Mutational analysis of a minibinder against a bacterial NUDIX domain-containing protein

The target is a bacterial NUDIX domain-containing protein, with the sequence: MAGERSVGLLLYRKRPPEGHVEVLIAKMGGPFWANKHAHSWTVPKGLVTEADADDAAAAEREFAEEMGRSAPPGTSADLGTSRSGSKTIVVLAREGDFDADDIVSNTFEVEWPPRSGLVQQFPEVERASWVTPQDARQLLAKSQTVFIDRLLELLANTGEVSG

The starting 70-residue minibinder is: MFDLSEEKEMAIEFMEDMIEKVSPELRKSLREMLEDFREENDESPEQALTAAYRILPILDEEEEKEEEEQ

Co-folded model of the target and the binder:
Amino acid sequence: MAGERSVGLLLYRKRPPEGHVEVLIAKMGGPFWANKHAHSWTVPKGLVTEADADDAAAAEREFAEEMGRSAPPGTSADLGTSRSGSKTIVVLAREGDFDADDIVSNTFEVEWPPRSGLVQQFPEVERASWVTPQDARQLLAKSQTVFIDRLLELLANTGEVSG
Amino acid sequence: MFDLSEEKEMAIEFMEDMIEKVSPELRKSLREMLEDFREENDESPEQALTAAYRILPILDEEEEKEEEEQ
Repeated sequence: MAGERSVGLLLYRKRPPEGHVEVLIAKMGGPFWANKHAHSWTVPKGLVTEADADDAAAAEREFAEEMGRSAPPGTSADLGTSRSGSKTIVVLAREGDFDADDIVSNTFEVEWPPRSGLVQQFPEVERASWVTPQDARQLLAKSQTVFIDRLLELLANTGEVSG
Repeated sequence: MFDLSEEKEMAIEFMEDMIEKVSPELRKSLREMLEDFREENDESPEQALTAAYRILPILDEEEEKEEEEQ
């Protein structure tokens, strides 16, 4: 009955001069998501394996695999869990910068259009972007929007949120 | 990792939300199709995505009809 565990890394940064928070999210690739906007983005995440020492290690490995480059170093704060179907999603938060325009994504193949016989390749991550928390709530899969609220609560409790 | 089991779950979540927008006559049928898709044991990334992509055009067509009738 316990489902699989998926762990993600939510990078955030503070933009001068007011220190407004932005978060890094990734647009899902492929023809299913191509014409979708709301709730079609994700925190970079993936399944924990037995080889991972802990959630932080899994989150770092998955971030690098999906974005093509390692996340910036730093300490991570646990934002807790959410459910998506039978899977438990865990998200860790980390302050850091990352060049969202310079990602390298793996590809997958799918027959598209359906029943066309035409097999095409698509990136797993179409693109990445730094967005405001308000935009992130509209863009992320609904099971993941809670992590934006928890990030803002964490930052407000530590005196780090401006706005 | 963006393996297809994770994309499959996100697609299911998205399609469940869309099903609420279709006519009541179709909801039961579409929910049964989606549940069958969820329960399939797909060993190939292409097979999992192909199954999802057979459902999506039906949902998009129904959403367009509802918008035109509004």

All structures and binding effects described here are computed, not measured.

Round 1 tests mutant A11V/L56M; predicted target binding is preserved. Binder positions 11 (helix 1) and 56 (helix 3) still rest against target Phe32, and Val11 also reaches target Trp33. Modest hydrophobic exchanges appear tolerated here, but the starting design remains the parent.

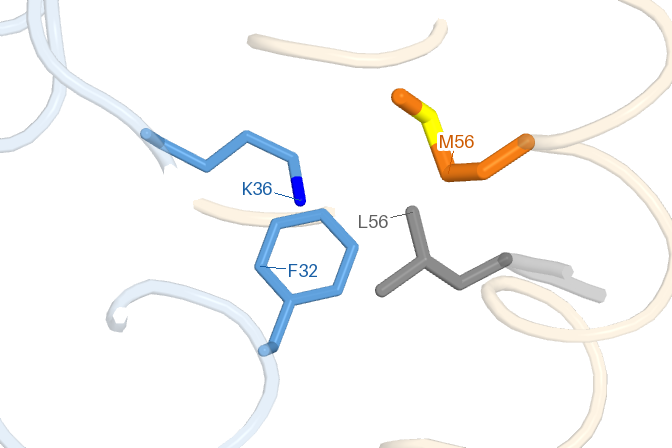
L56M beside target Phe32 and Lys36, with the old side chain gray, the new one orange and target residues blue. Here and below, any dashes link polar atoms that lie close in one sampled model; the discussion ignores those that don't recur across predictions.

In round 2, M1S/E7Y raises predicted affinity. In helix 1, Glu7 touches target Met28 and hydrogen-bonds to target Trp33, whereas Tyr7 lies against target Phe32 and Trp33. The binder's first residue stays peripheral. Aromatic packing plausibly helps, although the mutations are not separated. The double mutant becomes the parent.

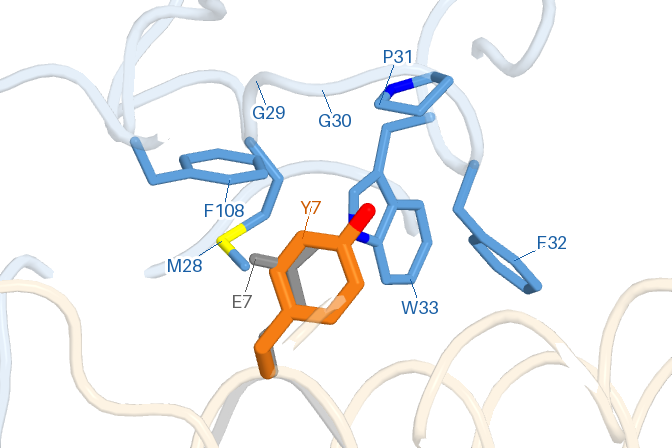
E7Y with target Met28, Phe32, Trp33 and Phe108.

For round 3, our model suggests that L49A/L56A hinders recognition of the target. In helix 3, Leu49 contacts target Val110 and Trp112, while Ala49 only grazes the valine. Ala56 still meets target Phe32. Reduced hydrophobic burial is the likely cost, and the parent is kept.

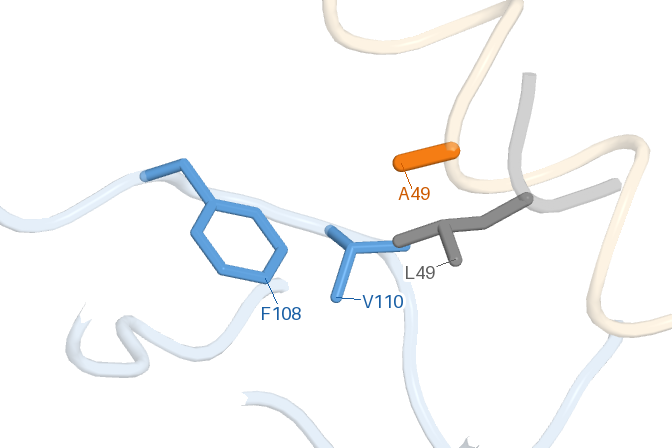
L49A near target Phe108 and Val110, with the old binder superposed on the new pose.

Round 4 tests mutant E6K/E13D; predicted binding is greatly diminished. The parent's Glu6 hydrogen-bonds to target Ser6 and forms salt bridges with target Lys45 and Lys87, while its Glu13 hydrogen-bonds to target Ser84, Lys142 and Ser143. The mutant cannot be placed reliably and is dropped. A lysine facing lysines may be repelled, though either mutation could contribute.

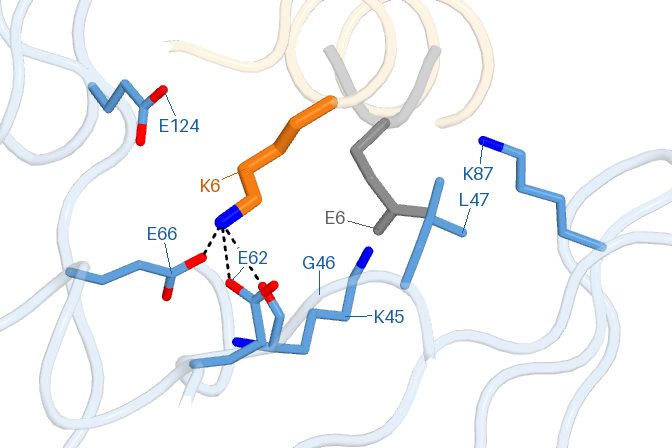
E6K with target Lys45, Leu47 and Lys87.

In round 5, S1A/A11R sharply lowers predicted affinity. Binder Ser1 only brushes the target, but Ala11 sits against target Phe32, where a long, charged arginine may not fit. No dependable bound structure emerges to check this, and the parent stands.

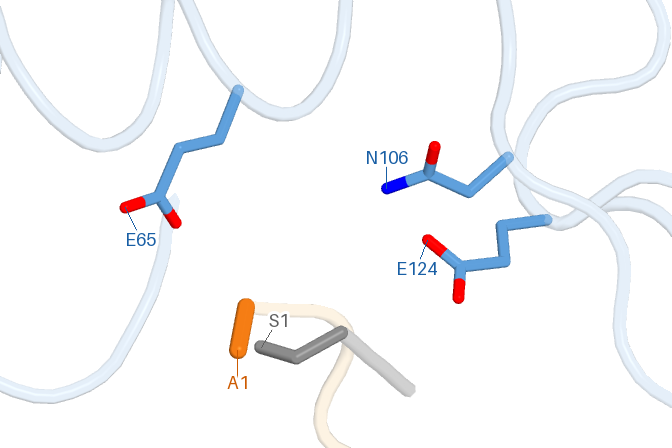
S1A near target Glu65, Asn106 and Glu124.

For round 6, our model suggests that E13D alone hinders recognition. The shorter Asp13 keeps the hydrogen bond to target Ser84 but loses those to target Ser143 and the Lys142 backbone, presumably for lack of reach. It is not retained. The penalty is milder than in round 4, implying that E6K added to that loss.

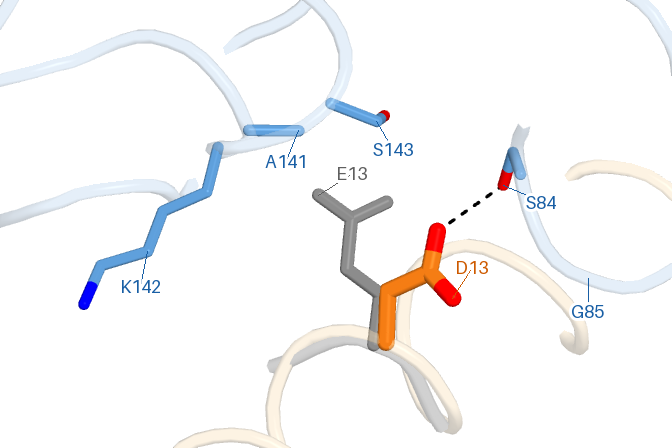
E13D with target Ser84, Lys142 and Ser143.

Round 7 tests mutant E9V/M10Y; predicted binding falls steeply. In the parent's helix 1, Glu9 hydrogen-bonds to target Ser84 and Gly85, and Met10 nestles among target residues including Met28, Trp33 and Ala141. Lost hydrogen bonds or crowding by the rigid tyrosine could be responsible, but the mutant's placement is uncertain. Neither mutation is kept.

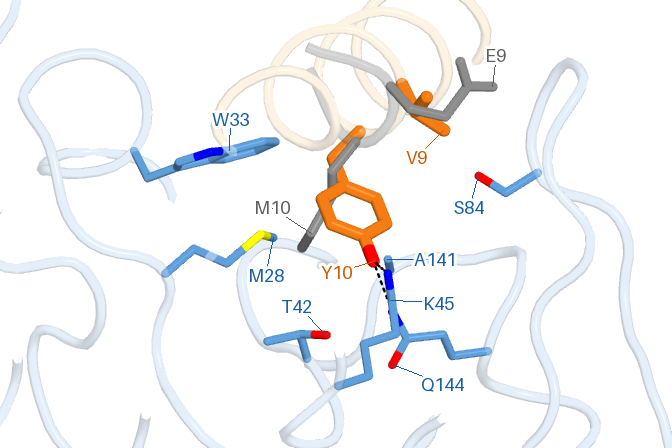
E9V/M10Y with target Met28, Trp33, Lys45 and Ser84.

In round 8, E13K greatly lowers predicted affinity and is discarded. No credible complex is obtained. The mutation replaces a hydrogen-bond acceptor with a positive charge beside target Lys142, so repulsion is a reasonable inference.

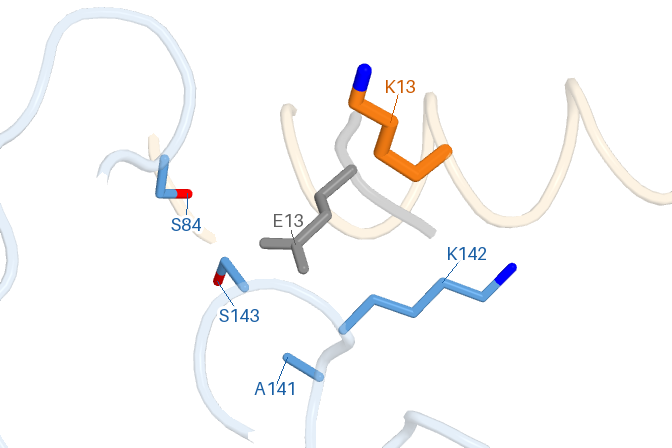
E13K with target Ser84, Lys142 and Ser143.

For round 9, our model suggests that Y7F/E13V enhances recognition. Phe7 keeps contact with target Phe32 but not Trp33. Val13 trades the glutamate's hydrogen bonds for packing against target Lys142 and Ser143, so those bonds appear replaceable. Binder Glu9 also gains a salt bridge to target Lys45. Neither mutation can be credited alone, and both enter the parent.

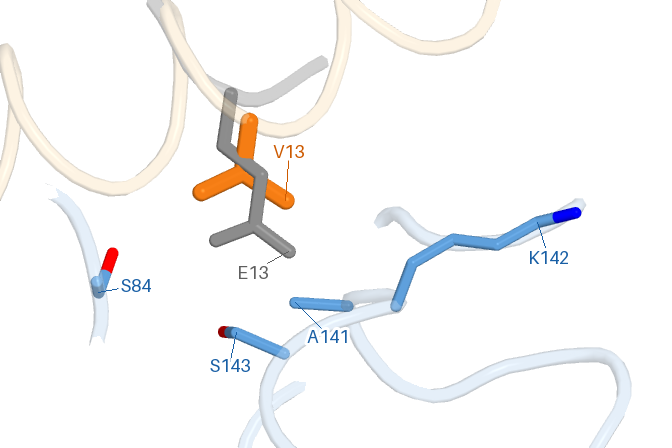
E13V with target Ser84, Lys142 and Ser143.

Round 10 tests mutant F7H/A52M; predicted binding is strongly diminished. Binder Phe7 and Ala52, the latter in helix 3, both touch target Phe32. A more polar ring at one position or extra bulk at the other could disturb that fit, but the mutant has no well-defined binding mode. The parent is unchanged.

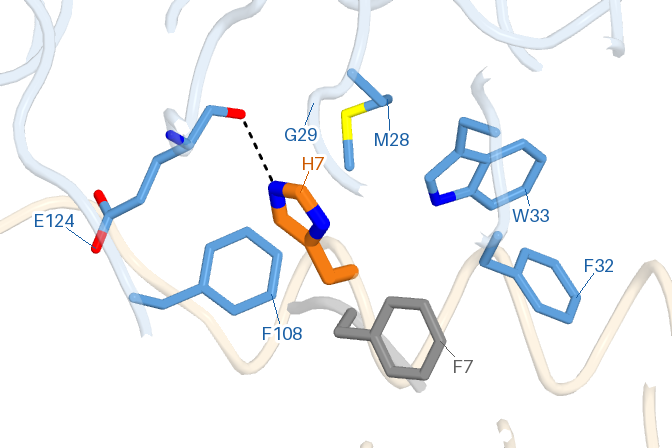
F7H with target Phe32, Trp33 and Phe108.

In round 11, E9G/T50V lowers predicted affinity substantially. Glu9 forms salt bridges with target Lys45 and Lys87, whereas Thr50 in helix 3 only skims target Trp112 and Pro114. Glycine removes the charge and may loosen helix 1, although its effect is not isolated. The mutant lacks a reliable placement and is set aside.

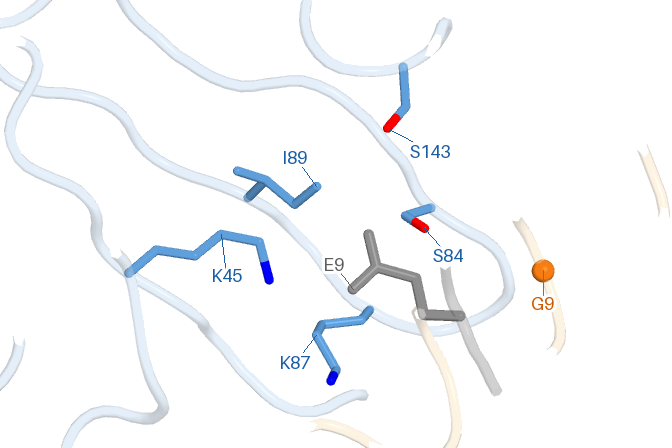
E9G with target Lys45, Ser84 and Lys87.

For round 12, our model suggests that M10D enhances recognition. Asp10 keeps the methionine's contacts with target Met28 and Trp33, loses target Ala141 and adds a salt bridge to target Lys45, while binder Glu9 gives up its salt bridges. This seemingly hydrophobic site appears to suit a short acid that can pair with the neighboring lysine. M10D joins the parent.

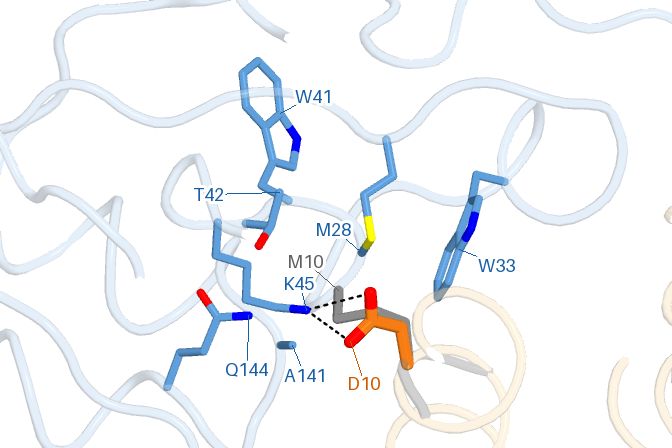
M10D with target Met28, Trp33 and Lys45.

Round 13 tests mutant S5T; predicted binding is essentially unchanged. Ser5 in helix 1 hydrogen-bonds to target Glu4 and Lys87, while Thr5 scarcely reaches either. These bonds thus seem to contribute little, perhaps because water competes for them. The parent keeps serine.

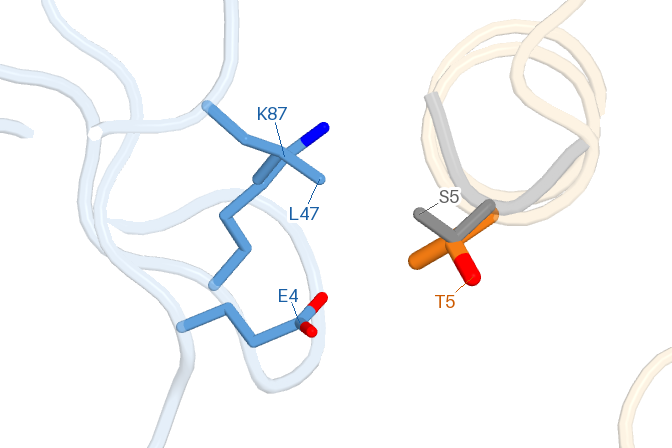
S5T with target Glu4, Leu47 and Lys87.

In round 14, E46Q raises predicted affinity. Both residues at this helix 3 position lie against target Val110 and Glu111 and hydrogen-bond to the latter's backbone, so the contacts do not explain the gain. A neutral amide may relieve repulsion from the target glutamate. The mutation is carried forward.

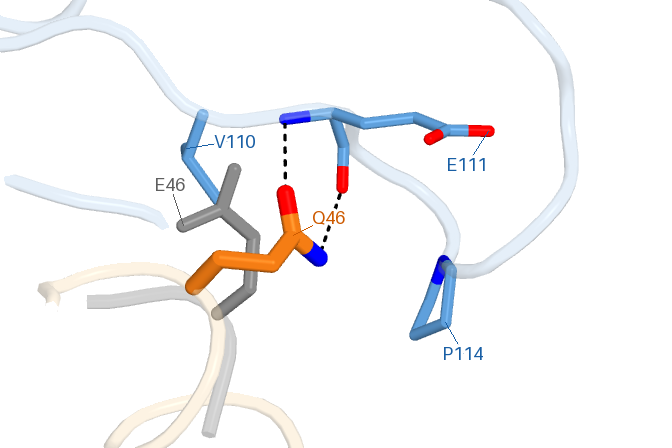
E46Q with target Val110, Glu111 and Pro114.

For round 15, our model suggests that L56D/D60N severely hinders recognition. In the parent's helix 3, Leu56 contacts target Phe32 and Lys36, and Asp60 forms a salt bridge with that lysine. The mutations put a charge beside the aromatic ring and neutralize the lysine's partner. Either might explain why no convincing complex results, and neither is kept.

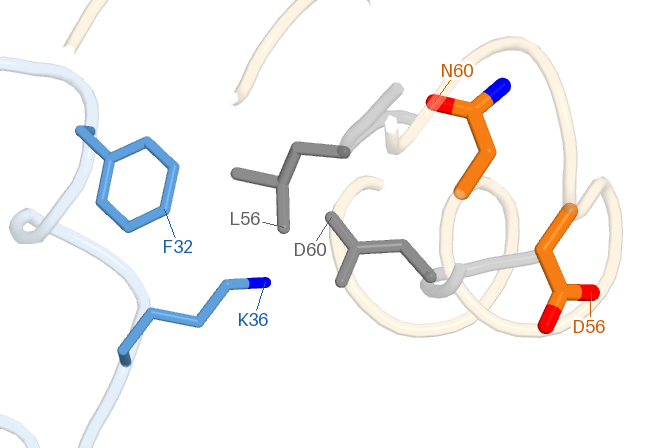
L56D/D60N near target Phe32 and Lys36, with the variant superposed on the earlier design's pose.

Round 16 tests mutant F7Y/T50V; predicted binding is greatly diminished. Tyr7 keeps target Phe32, adds target Trp33 and Phe108, and hydrogen-bonds to the backbone of target Gly29. Val50 settles against target Pro114. However, binder Asp10 loses its packing with target Met28 and Trp33, which may outweigh the new contacts. The parent stands.

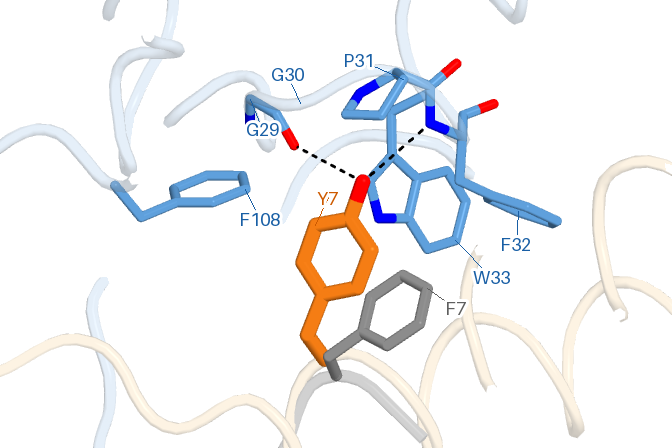
F7Y in the double mutant, with target Gly29, Phe32, Trp33 and Phe108.

In round 17, F7Y alone sharply lowers predicted affinity, so the preceding loss does not require T50V. Tyr7 touches target Trp33 as well as Phe32, while binder Asp10 loses that tryptophan and Val13 loses target Ser143. Tyrosine was part of an improvement in round 2, where it replaced glutamate alongside binder Met10 and Glu13. Its hydroxyl may be harder to accommodate with the present neighbors. Phe7 is retained.

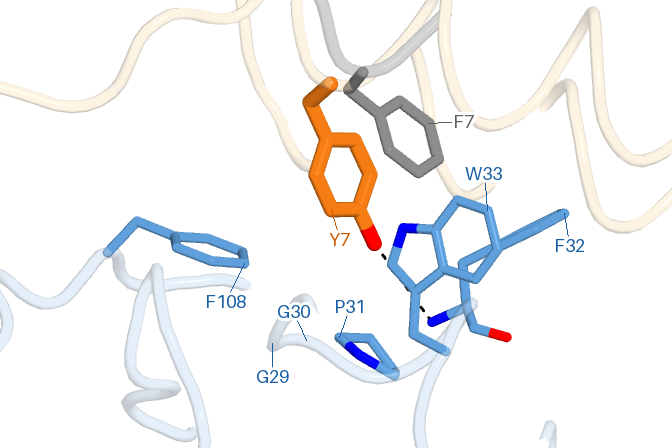
F7Y alone, with target Phe32, Trp33 and Phe108.

For round 18, our model suggests that A52G strongly hinders recognition. Glycine removes the methyl group that meets target Phe32 and may also destabilize helix 3. The bound arrangement is too uncertain to distinguish these explanations, and the parent keeps Ala52.

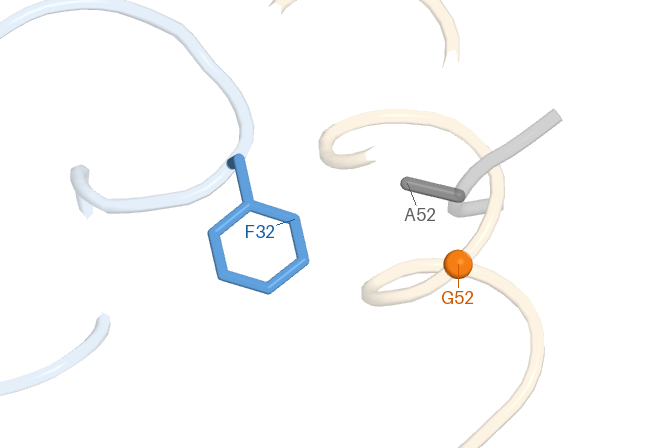
A52G beside target Phe32, with the variant superposed on the earlier design's pose.

The best design is the parent established in round 14, which carries M1S/E7F/M10D/E13V/E46Q relative to the start. It is predicted to bind far better than the starting design, and its interface is modelled with confidence.

Its sequence is: SFDLSEFKEDAIVFMEDMIEKVSPELRKSLREMLEDFREENDESPQQALTAAYRILPILDEEEEKEEEEQ

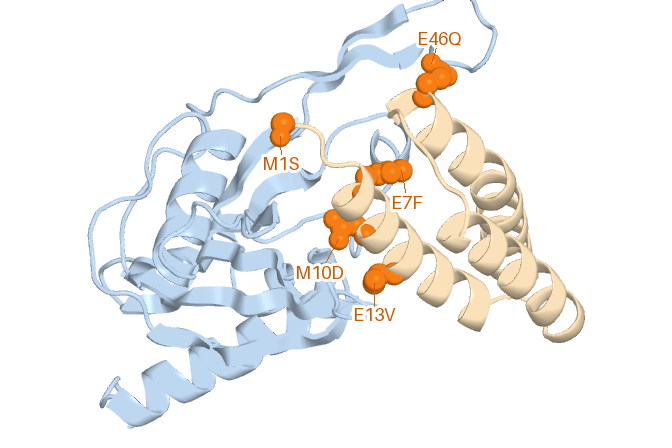
The final complex, with the target pale blue, the binder pale orange and side chains that differ from the start as orange spheres.

Overall, the predictions favor a binder that surrounds target Phe32 with nonpolar side chains: phenylalanine at position 7, small residues at 11 and 52, and leucine or methionine at 56. Binder Phe14 and Met15 also line this patch but were never varied. Along helix 3, the favored design has a large hydrophobic residue at 49 against target Val110 and Trp112, and a neutral amide at 46 beside target Glu111. It presents acids at 6 and 10 to target Lys45, and valine at 13 to target Ser143. Binder Asp17 and Asp60 pair with target Lys142 and Lys36, respectively, although their individual contributions are untested.

The predictions disfavor lysine or aspartate at binder position 13, glycine at 52 and, in the final background, tyrosine at 7. Evidence from paired mutations also cautions against positive charge at 6 or 11, histidine at 7, loss of the glutamate at 9, bulky replacements at 10 or 52, trimming the leucines at 49 and 56, and an acid at 56.